Scientist: The site mixes greasy side chains, charges of both signs and exposed backbone, spread largely over strands and loops. How does a helical binder meet all of that while paying for the water it displaces? The target is an (S)-ureidoglycine aminohydrolase cupin domain-containing protein from Alphaproteobacteria, and the design is a 71-residue minibinder.

The target sequence is: MSDNSFGIDPLNPGEPIAGGPAPELIIEGNPSDLTWLFDRTPDGKVETGVWEVAPGTWTFTAPTWEFMSIVSGHSELTEVGSSETTVLKAGSIFVMRPGLQVVWRVVETTRKVWVTYDPAA

The starting binder is: SEEIKEKLEEILEKLLAAYEYYAEKGDKENAKKVLKAFKEFIPVMNKFQDISFSHAYRKMLFYLQKYLREQ

A model of the two together, with the target as the first chain:
């Protein structure tokens, strides 16, 4: 294959970078995470990769537009100010627009493939 | 604290400048050392969303993970 295409195996993505939400955003548990950043356009506007998070609950404000496809696990997202909860599980597809504020509850370790677009980059 | 965040931002900018300098010169050994240094700062930098979402951090993260995949 040329340098203009490559595959991602979300089940075997290689060595991650460990992290997690800022402690002041955590509501419950220890939702530590793993990030695999696979591609970033030269202008920095588009990124794609894999992400995984351990059980816990935190608040998250989307900084960019994001498409995600859930590989495995169980998470429940509730927008701040809403009574409705979105269930994320294997096969779920979800889109977030910048400014969305959610409580992200991880019931079972959740892994996703994601693409972000940041027009301000 | 705000003072710690400002120092981490300065460190990040210096790491990025150093990486790009060594990469441009083809100095792979020093470029690798810069990536290893950045990796050591990730846990503390990740505590500040302003830093972890910044263009400079994401650029360094991309460089680091590309290097790790090529090992």
């Amino acid at each position: 294959m040329s340098d203009n295409s490559f595959g991602i195996d979300p089940l075997n993505p290689g060595e991650p970078i460990a992290g997690g939400p800022a402690p002041e955003l955590i509501i419950e548990g220890n939702p530590s995470d793993l990030t695999w950043l696979f591609d970033r356009t030269p202008d920095g506007k588009v990124e794609t990769g894999v992400w995984e998070v351990a059980p816990g609950t935190w608040t998250f404000t989307a900084p960019t537009w994001e498409f995600m496809s859930i590989v495995s696990g169980h998470s429940e997202l509730t927008e701040v100010g809403s009574s409705e909860t979105t269930v994320l599980k294997a096969g779920s597809i979800f889109v977030m627009r910048p400014g969305l504020q959610v409580v992200w509850r991880v019931v079972e370790t959740t892994r996703k493939v994601w693409v972000t677009y940041d027009p301000a980059a | 604290s705000e003072e710690i965040k400002e120092k981490l931002e300065e460190i990040l900018e210096k790491l990025l400048a150093a990486y790009e300098y060594y990469a441009e010169k083809g100095d792979k050994e020093n470029a690798k050392k810069v990536l290893k240094a950045f990796k050591e700062f990730i846990p503390v930098m990740n505590k500040f969303q302003d830093i972890s979402f910044s263009h400079a951090y994401r650029k360094m993260l991309f460089y680091l993970q590309k290097y790790l995949r090529e090992q």

Colleague: Every structure and outcome here is computed rather than measured, with each effect drawn from comparing predicted interfaces. Each mutant is judged against the parent sequence, meaning the best binder design up to that point.

Scientist: What happens to binding in the R58D mutant?

Colleague: It is predicted to drop sharply. In helix 4 of the binder, Arg58 lies against target Glu47 and forms a salt bridge with it, despite the target's positive Arg40 nearby. With aspartate, no reliable bound arrangement emerges. A short, negative side chain presumably loses the bridge and repels Glu47.

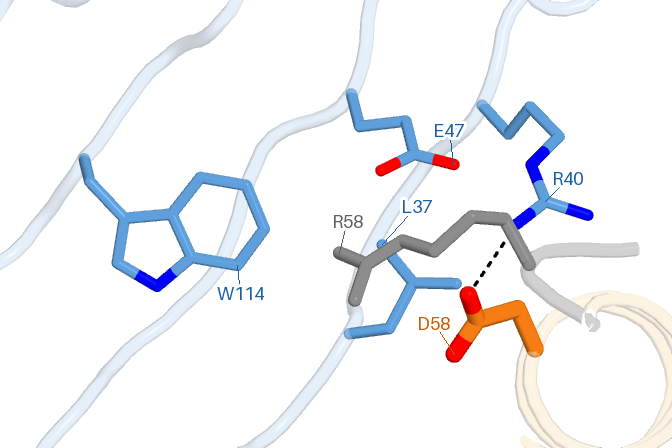
R58D beside target Leu37, Arg40, Glu47 and Trp114, with the old side chain gray, the new one orange and target residues blue. Here and below, any dashes link polar atoms that lie close in one sampled model; the text goes by what most predictions agree on, which may be fewer bonds.

Scientist: If R69K goes into the binder, is the complex more or less stable?

Colleague: About equally stable, as modelled. Arg69, in helix 4, hydrogen-bonds to the backbone of target Leu37 and Phe38 and rests on Phe38. Lysine holds no lasting contact. Binder Gln65 also loses its bond to target Thr35, while binder Asn46 gains one to the backbone of target Gly20, which may compensate. Arg69 stays.

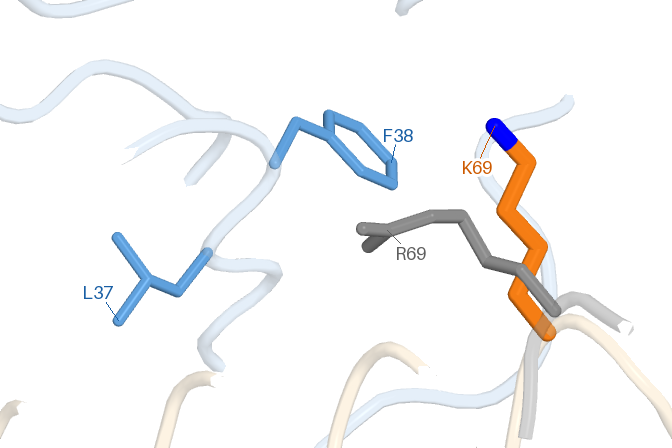
R69K with target Leu37 and Phe38.

Scientist: Does L68H outperform the parent sequence at binding?

Colleague: No, it is predicted to fall far short. Leu68, in helix 4, leans on target Glu15, and with histidine the binder cannot be placed with confidence. Leucine may cover the hydrocarbon part of the glutamate better than a polar ring can, though that contact hardly explains so large a loss.

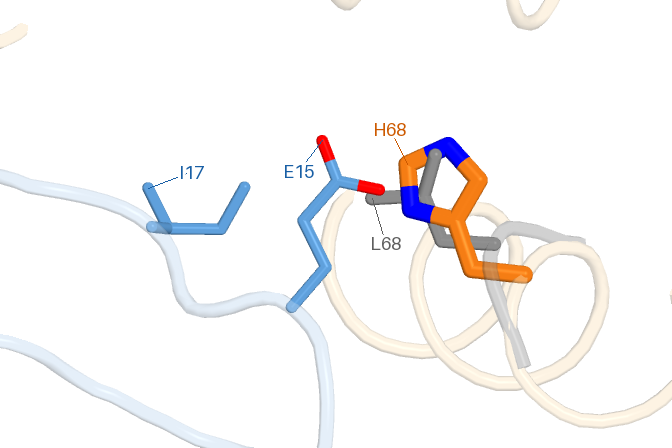
L68H with target Glu15 and Ile17.

Scientist: How does binding respond to N46A?

Colleague: It is expected to go down. Asn46, in helix 2, only grazes target Ala18 and Gly19, and alanine makes no consistent contact. Binder Phe62 gains contact with target Phe38, while binder Gln65 loses its bond to target Thr35. R69K loses that bond with no net cost, so the cause is unclear.

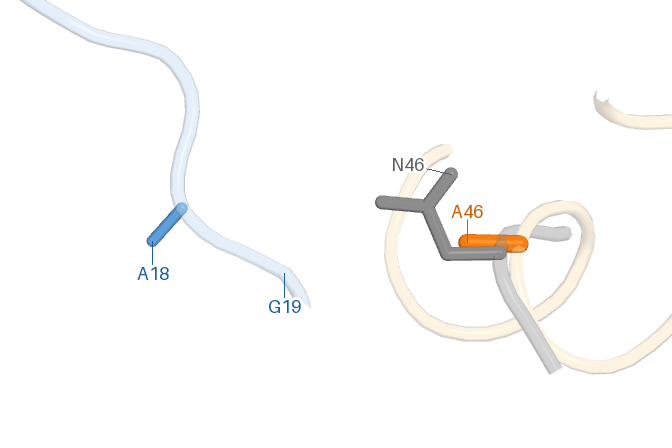
N46A near target Ala18 and Gly19.

Scientist: Would F62N make the complex more or less stable?

Colleague: Far less stable, by prediction. The ring of Phe62, in helix 4, lies across target Leu37, Asp39 and Arg40. Asparagine leaves no dependable docking, probably because a small amide cannot replace that broad nonpolar surface.

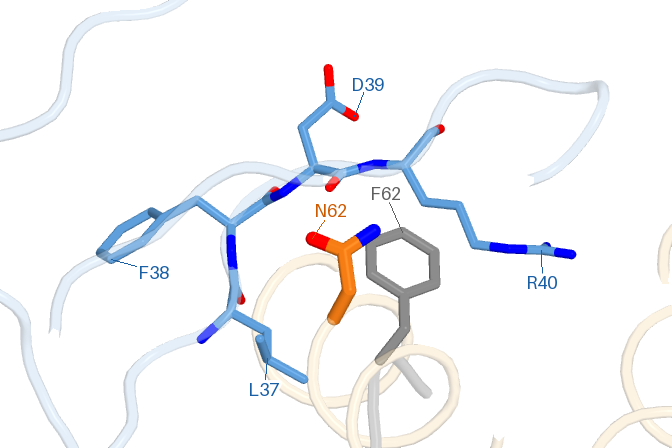
F62N against target Leu37, Phe38, Asp39 and Arg40.

Scientist: Does K59A bind better than the parent sequence?

Colleague: Yes, it is predicted to. Lysine and alanine at this helix 4 position both just brush target Arg40, but in the mutant, binder Phe62 also reaches target Phe38. Removing a positive charge near Arg40 plausibly eases repulsion, which needs no direct contact. K59A joins the parent sequence.

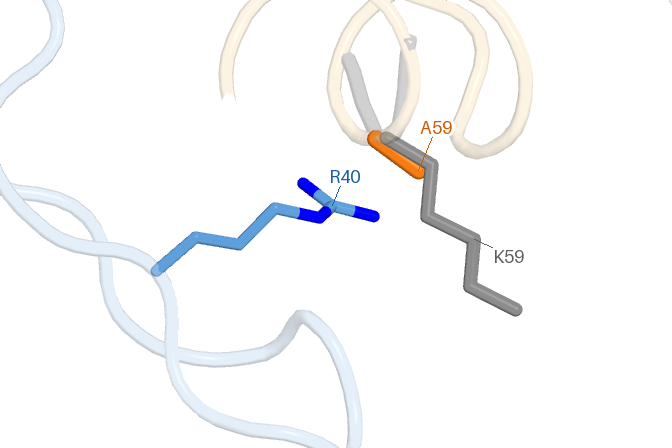
K59A near target Arg40.

Scientist: What does A59Q then do to binding?

Colleague: Predicted binding stays put. Glutamine hydrogen-bonds to target Arg40, which alanine scarcely reaches, and binder Leu68 gains contact with target Glu15. However, binder Phe62 leaves target Phe38, and binder Arg58 sits close to the like charge of Arg40. Two neutral residues performing alike suggests that shedding lysine's charge is what counts. Ala59 stays.

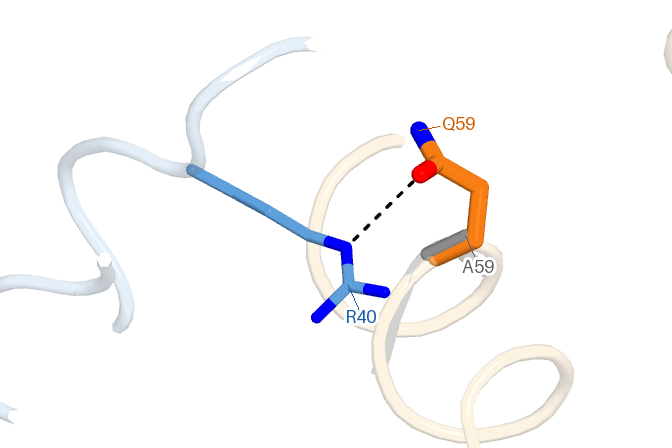
A59Q near target Arg40.

Scientist: With R58Q, is the complex more or less stable?

Colleague: Much less stable in the prediction, with no trustworthy placement of the binder. Glutamine is polar but cannot form arginine's salt bridge to target Glu47. Since a neutral residue also fares badly, repulsion alone probably does not account for the aspartate result.

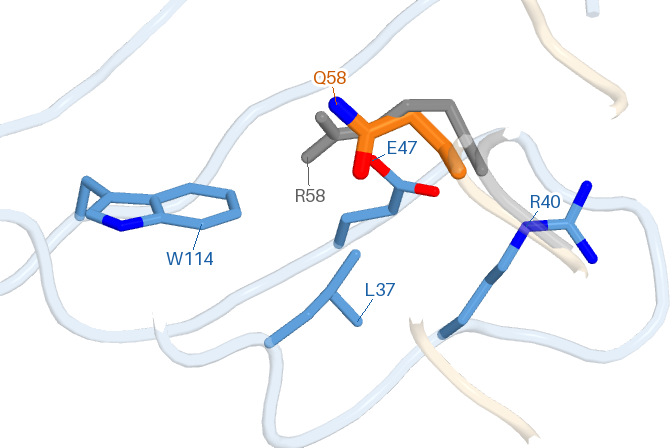
R58Q among target Leu37, Arg40, Glu47 and Trp114.

Scientist: Does R69K outperform the parent sequence now that it carries Ala59?

Colleague: No, it is predicted to underperform. Lysine touches target Phe38 but lacks arginine's bonds to the Leu37 and Phe38 backbone. Binder Gln65 trades its bond to target Thr35 for one to Glu15, binder Asn46 bonds to target Gly20, and binder Leu64 meets target Ile17. These gains apparently fall short here, so a change tolerated in one background can cost in another.

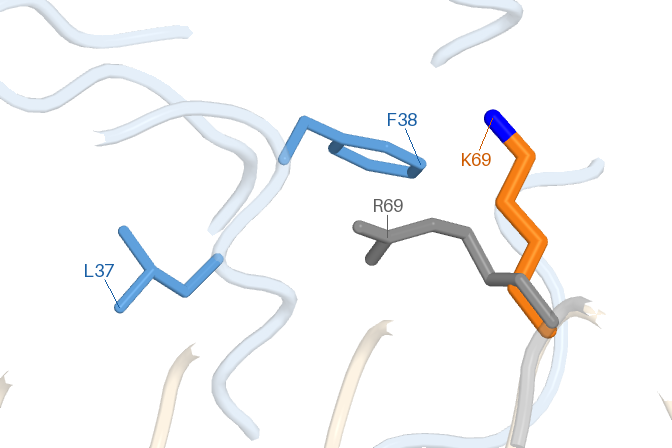
R69K beside target Leu37 and Phe38.

Scientist: What happens to binding with F62Q?

Colleague: It is computed to fall steeply. The parent's ring spans target Leu37, Phe38, Asp39 and Arg40, whereas glutamine yields no convincing complex. A longer amide fails just as asparagine does, which points to a need for nonpolar bulk, perhaps an aromatic ring.

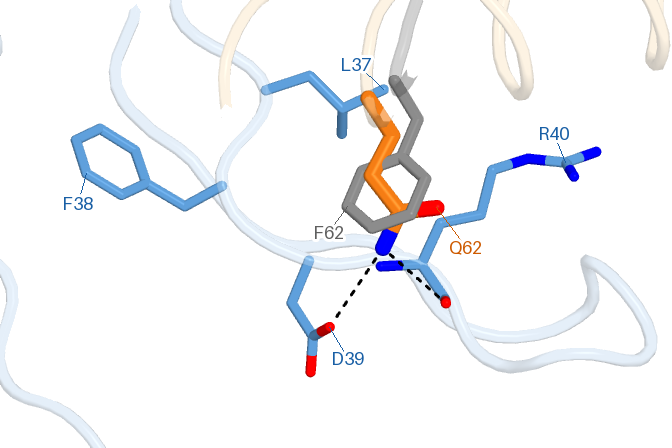
F62Q against target Leu37, Phe38, Asp39 and Arg40.

Scientist: Would I42L leave the complex more or less stable?

Colleague: Less stable, as modelled. From helix 2, both isomers press against target Ile17. The new feature is that binder Arg58 lies near the positive target Arg40. Different branching might shift the fit, but the contacts do not settle the cause.

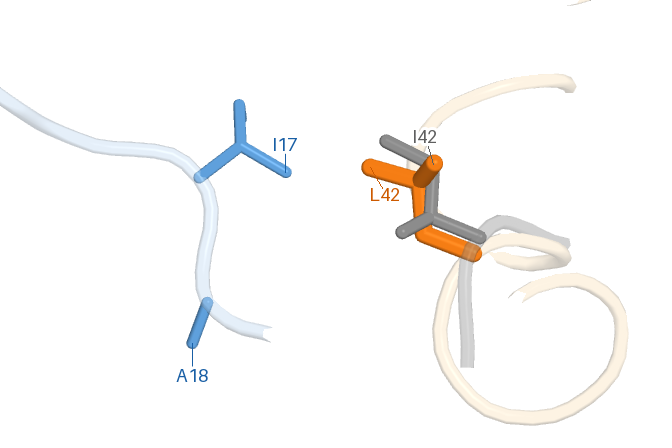
I42L with target Ile17 and Ala18.

Scientist: Does S52Q beat the parent sequence at binding?

Colleague: Yes, it is predicted to. Ser52, in helix 3, has no stable partner on the target, while glutamine hydrogen-bonds to the backbone of target Gly20. Binder Gln49 now bonds to the backbone of target Ala22 and rests on Leu25, and binder Phe53 meets target Phe60. The longer side chain seems to reach the loop and help seat this helix. S52Q is carried forward with K59A.

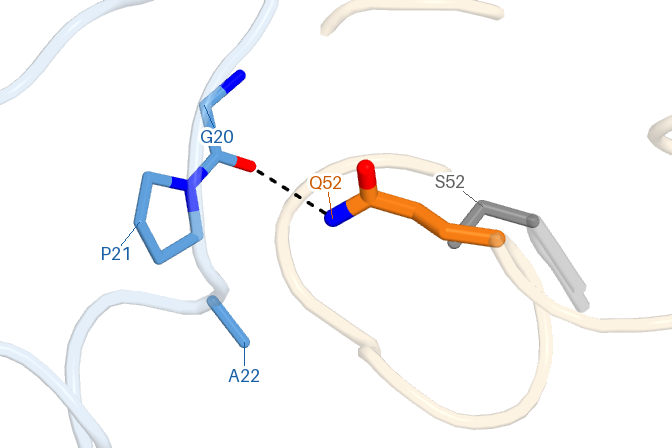
S52Q beside target Gly20, Pro21 and Ala22.

Scientist: Where does binding go with F53R?

Colleague: Down, according to the prediction. Phe53, in helix 3, nestles against target Phe60 and Pro63. Arginine keeps Pro63 and bonds to the backbone of target Thr61, but gives up Phe60. Binder Asn46 gains a bond to target Ala18, while binder Gln49 and Leu64 lose target Ala22 and Ile17, respectively. The new hydrogen bonds apparently cannot repay those losses.

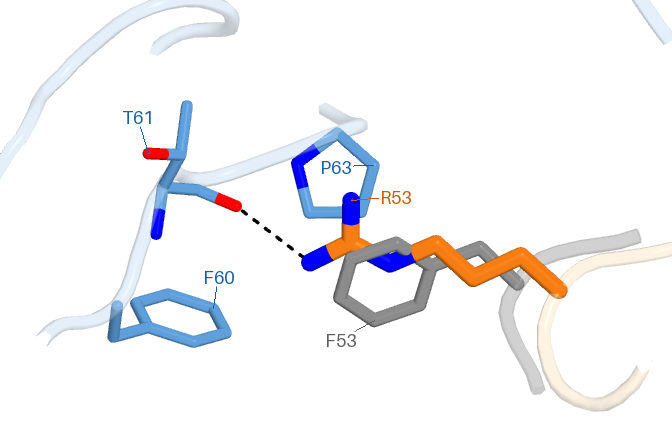
F53R with target Phe60, Thr61 and Pro63.

Scientist: If the binder takes N46Y, is the complex more or less stable?

Colleague: About equally stable, by prediction. Asn46 skims the target from Ala18 to Pro23, whereas tyrosine settles onto Gly19 and Gly20. Binder Gln49 loses its bond to target Ala22 and binder Phe53 leaves target Phe60, possibly cancelling the gain. Asn46 stays.

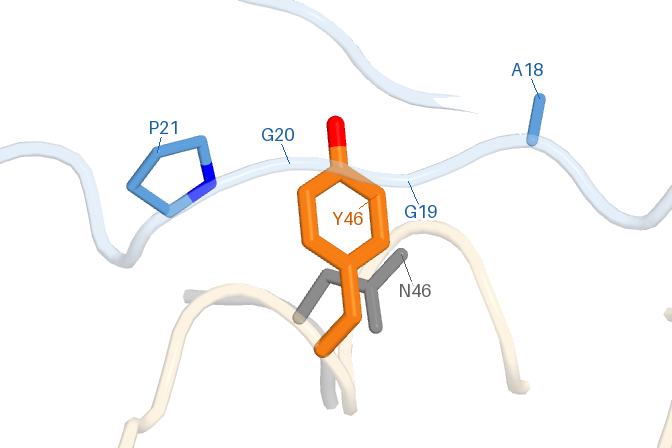
N46Y along target Ala18, Gly19, Gly20 and Pro21.

Scientist: Does H55D outperform the parent sequence?

Colleague: No, they are expected to perform alike. His55, in helix 4, hydrogen-bonds to target Arg40 through both backbone and side chain. Aspartate keeps the backbone bond and makes a salt bridge. The cost of stripping water from the charges may offset their attraction. His55 stays.

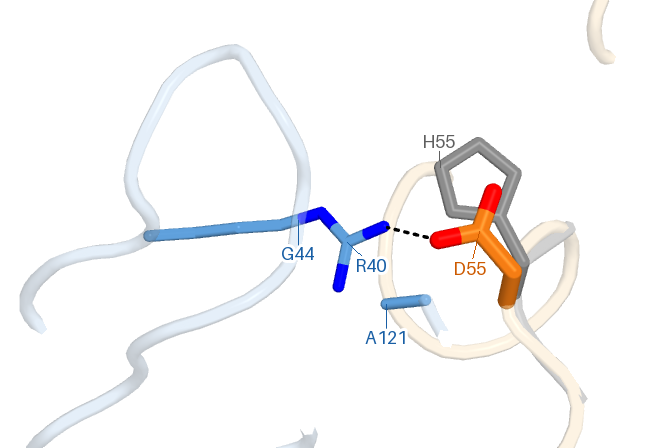
H55D with target Arg40, Gly44 and Ala121.

Scientist: What happens to binding in the K39R mutant?

Colleague: It is predicted to hold level. In this parent, Lys39 of helix 2 hardly reaches target Glu15, while arginine forms a salt bridge with it. Pinning down a flexible side chain may cost about what the bridge returns. The change is not kept.

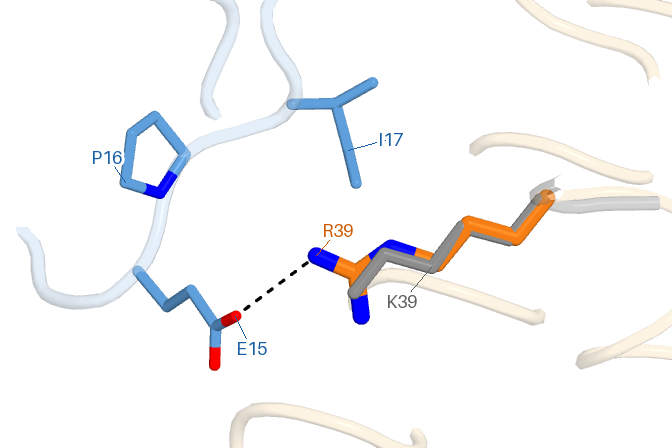
K39R near target Glu15, Pro16 and Ile17.

Scientist: Would R58K give a more or less stable complex?

Colleague: Far less stable, as computed. Lysine still lies against target Glu47, but the salt bridge is gone, and binder Leu61 loses contact with target Leu37. Taken with aspartate and glutamine, this suggests that the site needs the reach and flat, hydrogen-bonding guanidinium group of arginine as well as its charge.

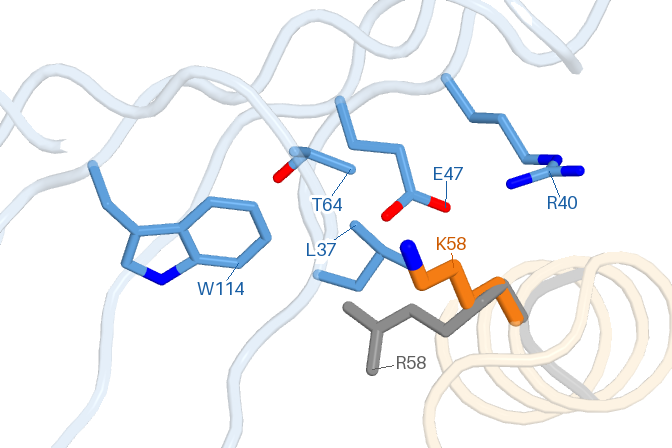
R58K among target Leu37, Arg40, Glu47, Thr64 and Trp114.

Scientist: Which design comes out best overall?

Colleague: S52Q/K59A, which is predicted to bind far better than the start, with a confidently modelled interface.

Its sequence is: SEEIKEKLEEILEKLLAAYEYYAEKGDKENAKKVLKAFKEFIPVMNKFQDIQFSHAYRAMLFYLQKYLREQ

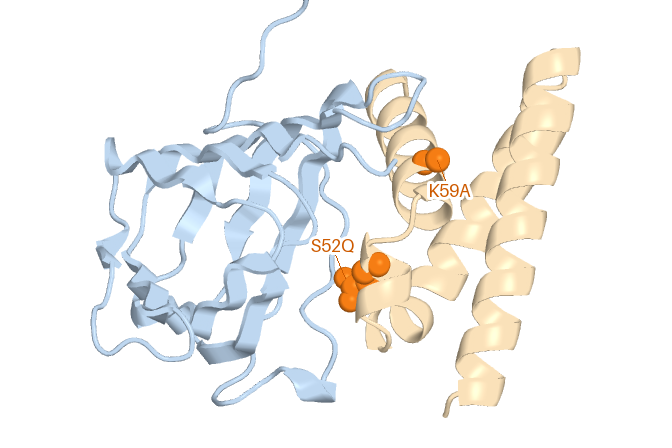
The whole final complex, with the target pale blue, the binder pale orange and the S52Q/K59A side chains as orange spheres.

Scientist: So what does this target want from a binder?

Colleague: The predictions favor an interface built on binder helix 4, with arginine at 58 for target Glu47, phenylalanine at 62 over target Leu37 to Arg40, and leucine at 68 against target Glu15. Binder Arg69 and Gln65 bond to the target's strand backbone, and binder Leu61 and Leu64 cover target Ile17, though those last three are untested. Around that core, they favor isoleucine at 42, phenylalanine at 53, glutamine at 52 to reach the loop backbone, and a neutral residue at 59 near target Arg40.

They argue against polar replacements at binder positions 53, 62 and 68, against alanine at 46, and against assuming that lysine can stand in for arginine or leucine for isoleucine. Extra salt bridges from 39 or 55, or a tyrosine at 46, are tolerated but bring no predicted gain.